# Minibinder design against an Actinomycetota Rieske protein

The target is a Rieske (2Fe-2S) protein from Actinomycetota.

Target sequence: MTWHDAGAVSQLESEGRVVTRVAGREIGVVRGPDGELHGIRNRCPHHGGPLCFGTVRERLVGNPGRYEPSGRLVLHCPWHGWEFDLASGVCVDEPTMRAAVYAVRIEDGRVFVDA

Starting binder: NEEKELMELVKDGKKDFKVKKEFKGKVSLKDVKENSKSLLKRLKRVSSDKKLIEKYLNIFIKLLLNEVKKQ

This is the structural model for those sequences.
Amino acid sequence: MTWHDAGAVSQLESEGRVVTRVAGREIGVVRGPDGELHGIRNRCPHHGGPLCFGTVRERLVGNPGRYEPSGRLVLHCPWHGWEFDLASGVCVDEPTMRAAVYAVRIEDGRVFVDA
Amino acid sequence: NEEKELMELVKDGKKDFKVKKEFKGKVSLKDVKENSKSLLKRLKRVSSDKKLIEKYLNIFIKLLLNEVKKQ
Repeated sequence: MTWHDAGAVSQLESEGRVVTRVAGREIGVVRGPDGELHGIRNRCPHHGGPLCFGTVRERLVGNPGRYEPSGRLVLHCPWHGWEFDLASGVCVDEPTMRAAVYAVRIEDGRVFVDA
Repeated sequence: NEEKELMELVKDGKKDFKVKKEFKGKVSLKDVKENSKSLLKRLKRVSSDKKLIEKYLNIFIKLLLNEVKKQ
């Protein structure tokens, strides 16, 4: 287990994400609307799409004329729209598909990923 | 309201399509079809009103065709 410098906090704050190559893998740190930081591999397990550049949103569920927040934050792969739980990396509609997730912390203005 | 949420889904889908274009360098009508199918699933999760679903899907398709045209 090794902490790697993944980029500046200022970039994360201005862009909502930083994506860099760490330990031979492209890993992104994404800030959710809940304010939490999430480390996730920038490779969709479906066909290799750039997962970390997808939209982050709360999944909505509902009945006709009525919708509700699910309490679940998801990252949408921009290629085919698969949704991955932002915290666990598990694909919502296909639980056997999973994106790798990583611990994240901030130290001295830098973002670190445990890979 | 329902229409607000449907429009937010369209905006998310457009952002995703622009990312797809950036990473592939180029997008095609096949990509419009793929991303439109993905959006349709999300629209149906929020609404059962066929006319509203068609309205927002058409808005989305026009936005994506414009991204292809701009290449």

All structures and binding outcomes here come from computation, and none has been measured.

## The central contacts of the two helices

The first design carries V19I and is a poorer predicted binder than the starting sequence, which serves as the reference. V19, in binder helix 1, rests against target P78. The mutant cannot be placed reliably on the target, so its contacts are unknown, but the site may lack room for isoleucine's extra carbon.

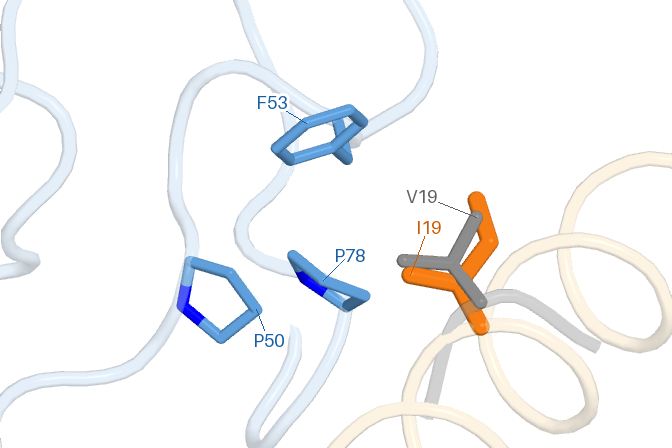
V19I near target P50, F53 and P78, with the old side chain in gray, the new one in orange and target residues in blue. Throughout, dashed lines are the polar contacts of just the one model drawn; the discussion ignores those that don't recur across predictions.

D12E with R45K is predicted to be deleterious. D12 in helix 1 touches target T55 and forms a salt bridge with R57, while R45 in helix 2 pairs with target E83 and lies against the like-charged R59. No dependable binding mode emerges. Both mutations preserve charge, which suggests that reach or shape matters at one or both positions.

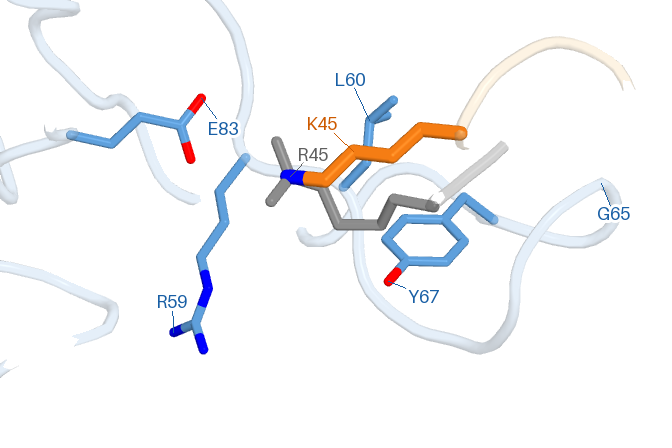
R45K with target R59, L60, Y67 and E83.

On its own, S38N is predicted to be very harmful. The helix 2 serine only grazes target H80 and G81, and the mutant's placement is uncertain. Glycine lets a partner approach the backbone closely, so this spot may accommodate only a small side chain.

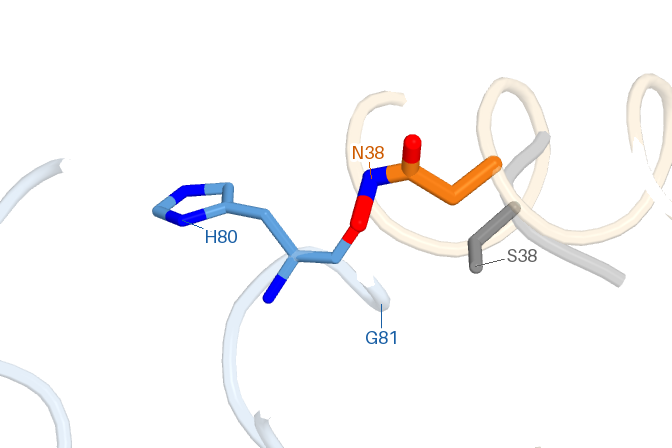
S38N beside target H80 and G81.

Combining D16Y and F23V in helix 1 gives a much poorer predicted binder. D16 hydrogen bonds to target T55, including its backbone, and touches P78, while F23 lies against target P50 and F53. The new complex is too uncertain to interpret. Tyrosine probably cannot reproduce the short carboxylate's bonds, and valine would cover less nonpolar surface, but the two effects cannot be separated.

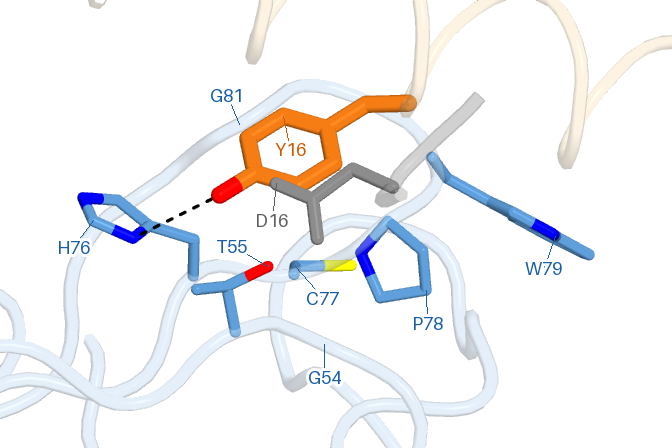
D16Y among target T55, H76, P78 and W79.

## The start of helix 1 and the target's P78–G81 segment

E5M together with K20L is predicted to be strongly deleterious. In the reference, E5 lies against target L60 and Y67, and K20 runs along target W79 and hydrogen bonds to its backbone. Neither replacement side chain could make that kind of bond. With no trustworthy model of the mutant complex, either mutation could be responsible.

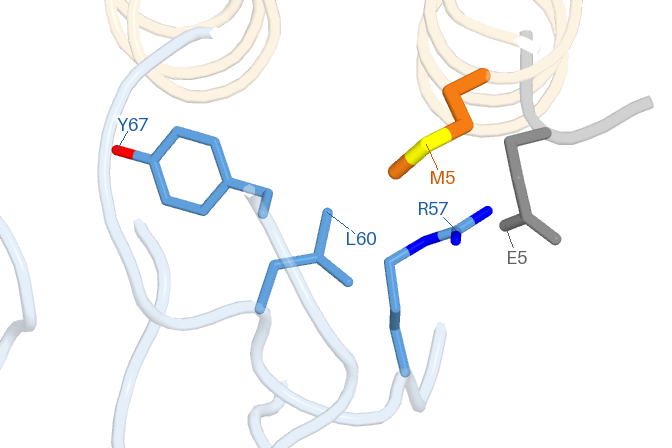
E5M near target R57, L60 and Y67.

L9A is predicted to be neutral, and the reference stays. L9 in helix 1 just brushes target R57, and alanine makes no consistent contact. The binder shifts and its R45 stops resting on target R59, at no evident cost. Leucine seems to contribute little here.

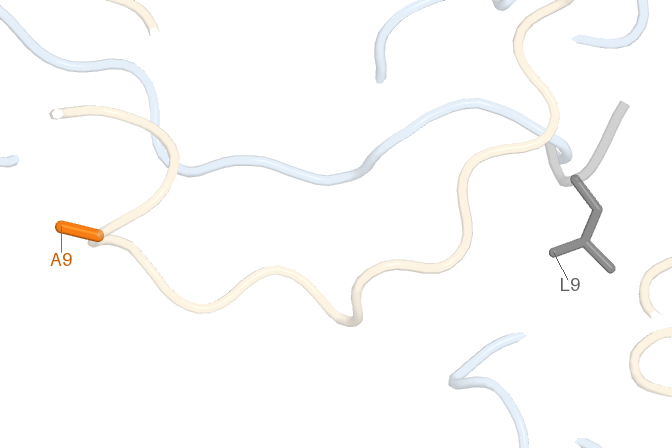
L9A, with the old binder overlaid on the new pose and no target residue near enough to draw.

The design with E34Q and S38E is a far poorer predicted binder. In helix 2, E34 leans on target H80, and S38 sits at the margin of H80 and G81. The mutant finds no reliable orientation. As with S38N, crowding at position 38 is plausible, though removing the charge at 34 may contribute.

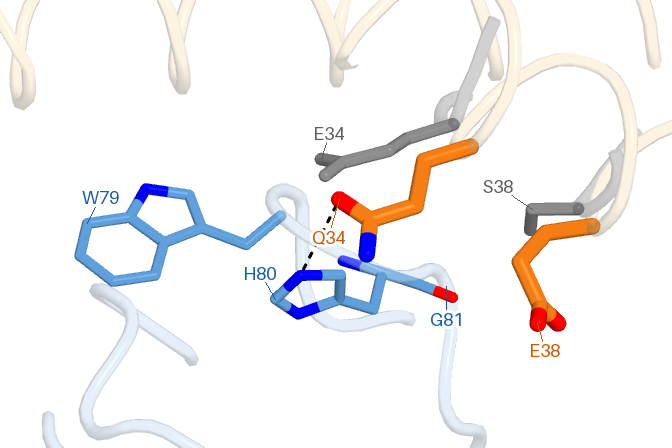
S38E and E34Q near target W79, H80 and G81.

E34F is predicted to be harmful. A phenyl ring could in principle stack on target H80, where the glutamate lies, but no convincing complex forms in the model. The histidine may prefer a polar, acidic neighbor.

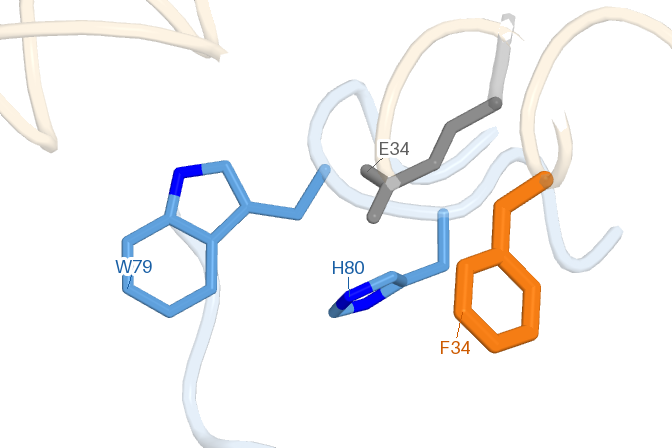
E34F beside target W79 and H80.

Shortening E5 to aspartate, E5D, is predicted to be beneficial, and this design becomes the reference. The glutamate touches target L60 and Y67, whereas the aspartate leaves L60, stays against Y67 and hydrogen bonds to it. The shorter chain probably holds its carboxylate at a better distance from the tyrosine. Elsewhere, binder D16 settles against target T55, and binder S48 loses contact with target P64.

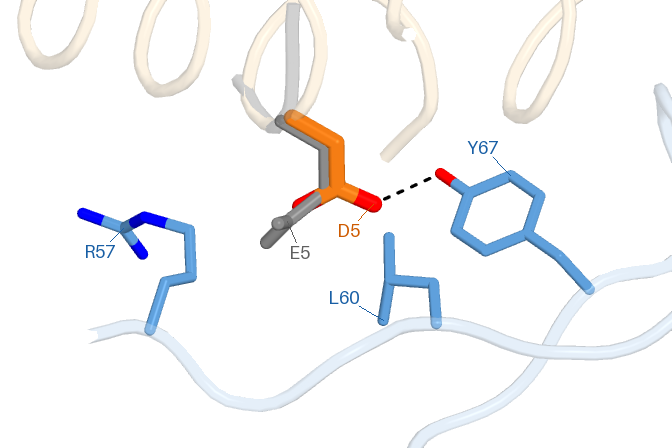
E5D with target R57, L60 and Y67.

Adding K20F and N35R is predicted to be helpful, and both are carried forward. F20 gives up the lysine's backbone hydrogen bond but remains against target W79, a natural partner for an aromatic ring. In helix 2, N35 bonds to the backbone of target P78, while the longer R35 lies along H80 and G81 instead. Binder D31 and S38 gain hydrogen bonds to H80 and its backbone, respectively, as E34 loses its bond to that histidine. The gain belongs to the pair, since neither mutation is tested alone.

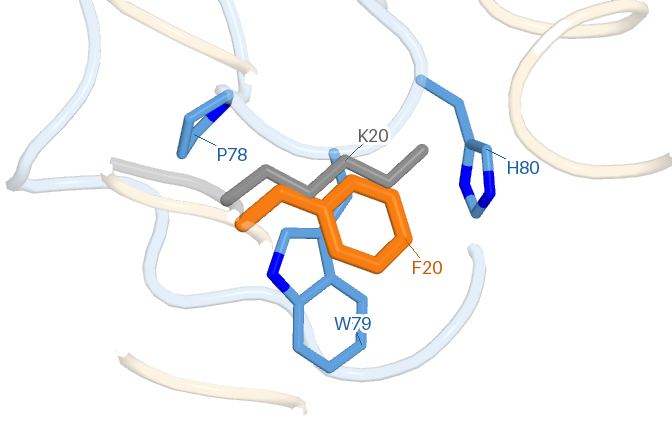
K20F with target P78, W79 and H80.

## The flanks of the interface

K24L with R42Y yields a much poorer predicted binder. K24 in helix 1 lies on target W79, but leucine makes no lasting contact. R42 in helix 2 hydrogen bonds to target H76 and the G81 backbone and touches E83. The binder adopts a different pose, with Y42 against target E15 and F53. Losing the arginine's polar network may release the original arrangement, although K24L could share the blame.

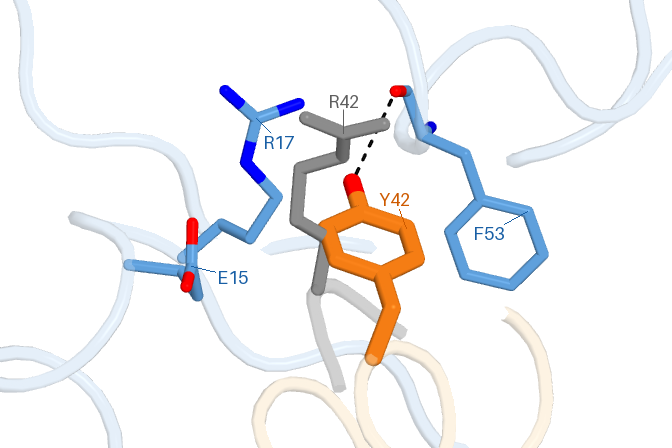
R42Y near target E15, R17 and F53, with the old binder overlaid on the new pose.

L9F is predicted to be strongly deleterious. L9 has no regular target partner in this reference, and the phenylalanine only skims target Y67. Binder D5 loses its hydrogen bond to Y67, and binder K15 comes close to the like-charged target R57. The ring appears to disturb helix 1 without finding a good seat.

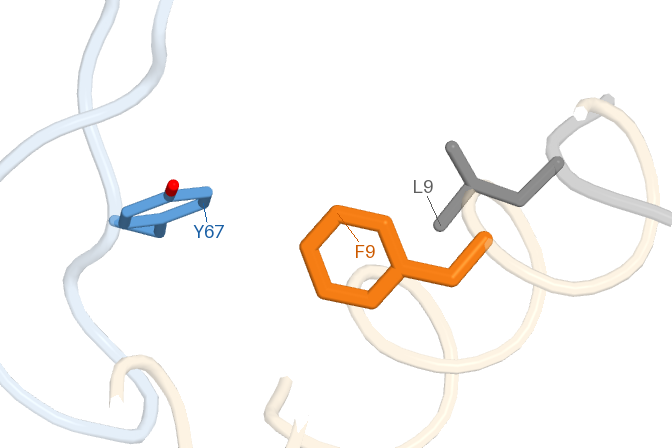
L9F near target Y67.

Replacing two helix 2 arginines, R42H and R45Q, is predicted to be very harmful. R42's contacts with target H76, G81 and E83 disappear, as does R45's salt bridge to E83. The binder sits differently, with H42 bonded to the backbone of target F53 and Q45 against target E15. Long cationic side chains may help hold this helix in place near E83.

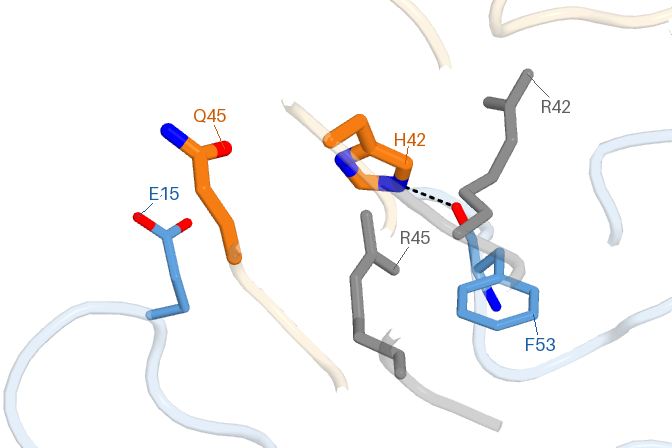
R45Q and R42H near target E15 and F53, with the old binder overlaid on the new pose.

K24F plus R35Y makes a far poorer predicted binder. Position 24 moves from target W79 to P50, while Y35 lies on target H80 and G81 much as the arginine does. Binder D31 turns from resting on H80 to bonding with W79, and binder R42 loses its hydrogen bond to target H76. A new contact between binder K41 and target D93 evidently does not compensate. Either ring could be unsettling this region.

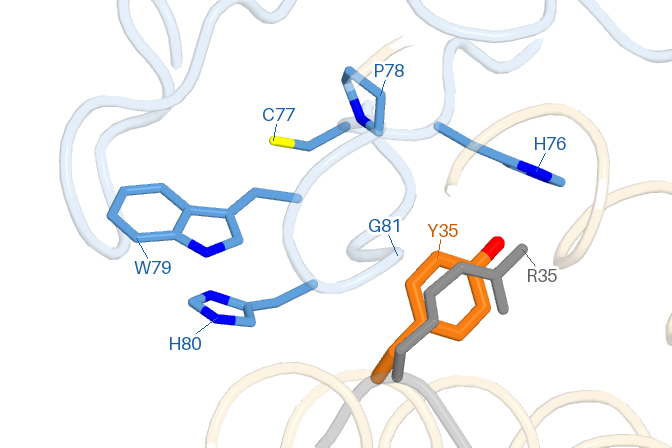
R35Y alongside target H76, P78, W79, H80 and G81.

L9F with G13A is predicted to be beneficial, and the pair enters the reference. Where leucine has no steady partner, F9 now rests against target R57 and L60, both suitable neighbors for an aromatic ring. Binder D5 regains L60, though D31 packs less against target H80. Because L9F alone fares so badly on the same reference, G13A makes the difference, yet neither glycine nor alanine consistently touches the target. Alanine favors helices and may steady helix 1 so that the ring can seat. G13A is not tested by itself.

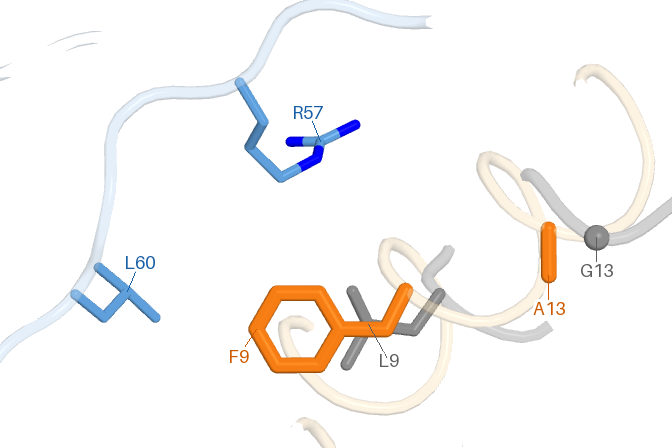
L9F and G13A with target R57 and L60.

The E2W and S48I design is a much poorer predicted binder. E2, at the tip of helix 1, has only a glancing contact with target Y67, and the tryptophan goes to P64. Loop residue 48, which touches P64 as serine, merely grazes target N63 as isoleucine. Binder D5 trades L60 and its Y67 hydrogen bond for the backbone of target G65. Binder E8 loses a salt bridge with target R57, which K15 now approaches. Added bulk at this end seems to displace helix 1.

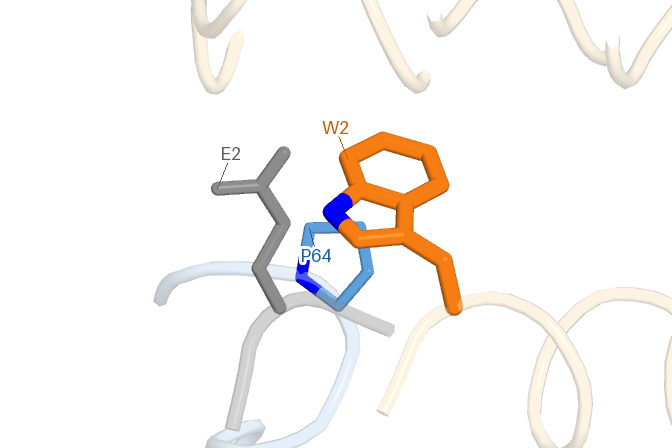
E2W near target P64, with the old binder overlaid on the new pose.

F20I combined with R45Y is predicted to be highly deleterious. F20 covers target P78 and W79, but isoleucine reaches only W79. R45 sits near the like-charged target R59, whereas Y45 meets target L60 and V61 and forms a backbone-to-backbone hydrogen bond with Y67. Binder R42 also reaches L60, while D5 loses it and D12 no longer packs against target T55 and R57. The new helix 2 contacts appear to come at the expense of helix 1.

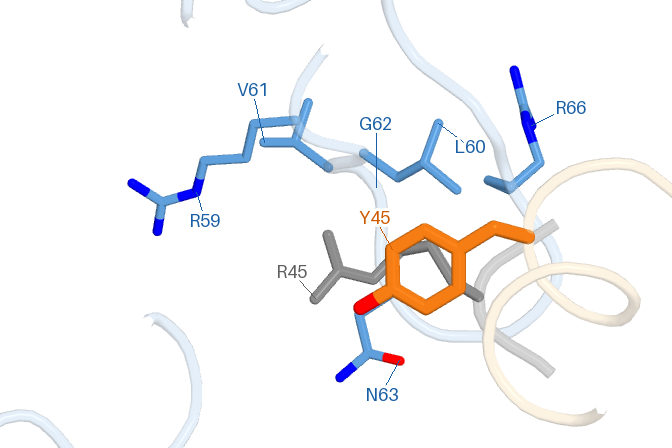
R45Y among target R59, L60, V61 and N63.

## The interface as a whole

The best design carries E5D, L9F, G13A, K20F and N35R. It is a far better predicted binder than the start, and its interface is modelled with confidence.

Final binder: NEEKDLMEFVKDAKKDFKVFKEFKGKVSLKDVKERSKSLLKRLKRVSSDKKLIEKYLNIFIKLLLNEVKKQ

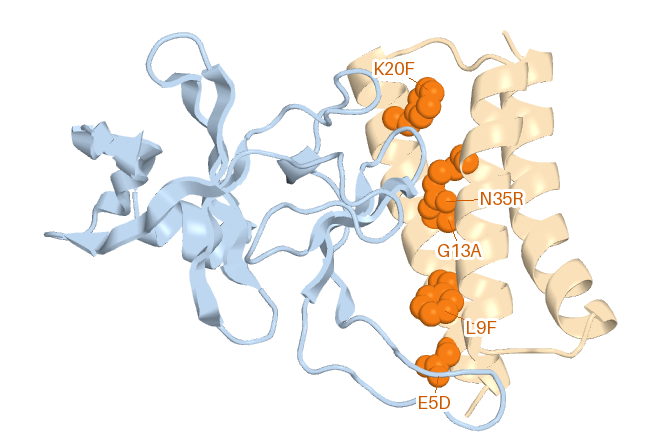
The final complex, with the target in pale blue, the binder in pale orange and side chains that differ from the start as orange spheres.

Along helix 1, the predictions favor acidic residues facing the target's polar groups: D5 at Y67, E8 and D12 at R57, and D16 at T55. They favor an aromatic F9 against target R57 and L60, but only alongside A13. Further on, a compact V19 and the rings of F20 and F23 cover target P50, F53, P78 and W79, with K24 lying along W79.

On helix 2, the favored side chains are polar. Binder D31, E34, R35 and a small S38 surround target H80 and G81, while K41 pairs with target D93 and R42 with target E83.

The predictions argue against enlarging binder positions 19 or 38, placing phenylalanine at 34, or adding F9 while glycine remains at 13. Designs that replace D12, D16, F20, F23, K24, R35, R42 or R45, or add bulk at 2 and 48, also fare worse, although those mutations come in pairs and their individual costs are unresolved.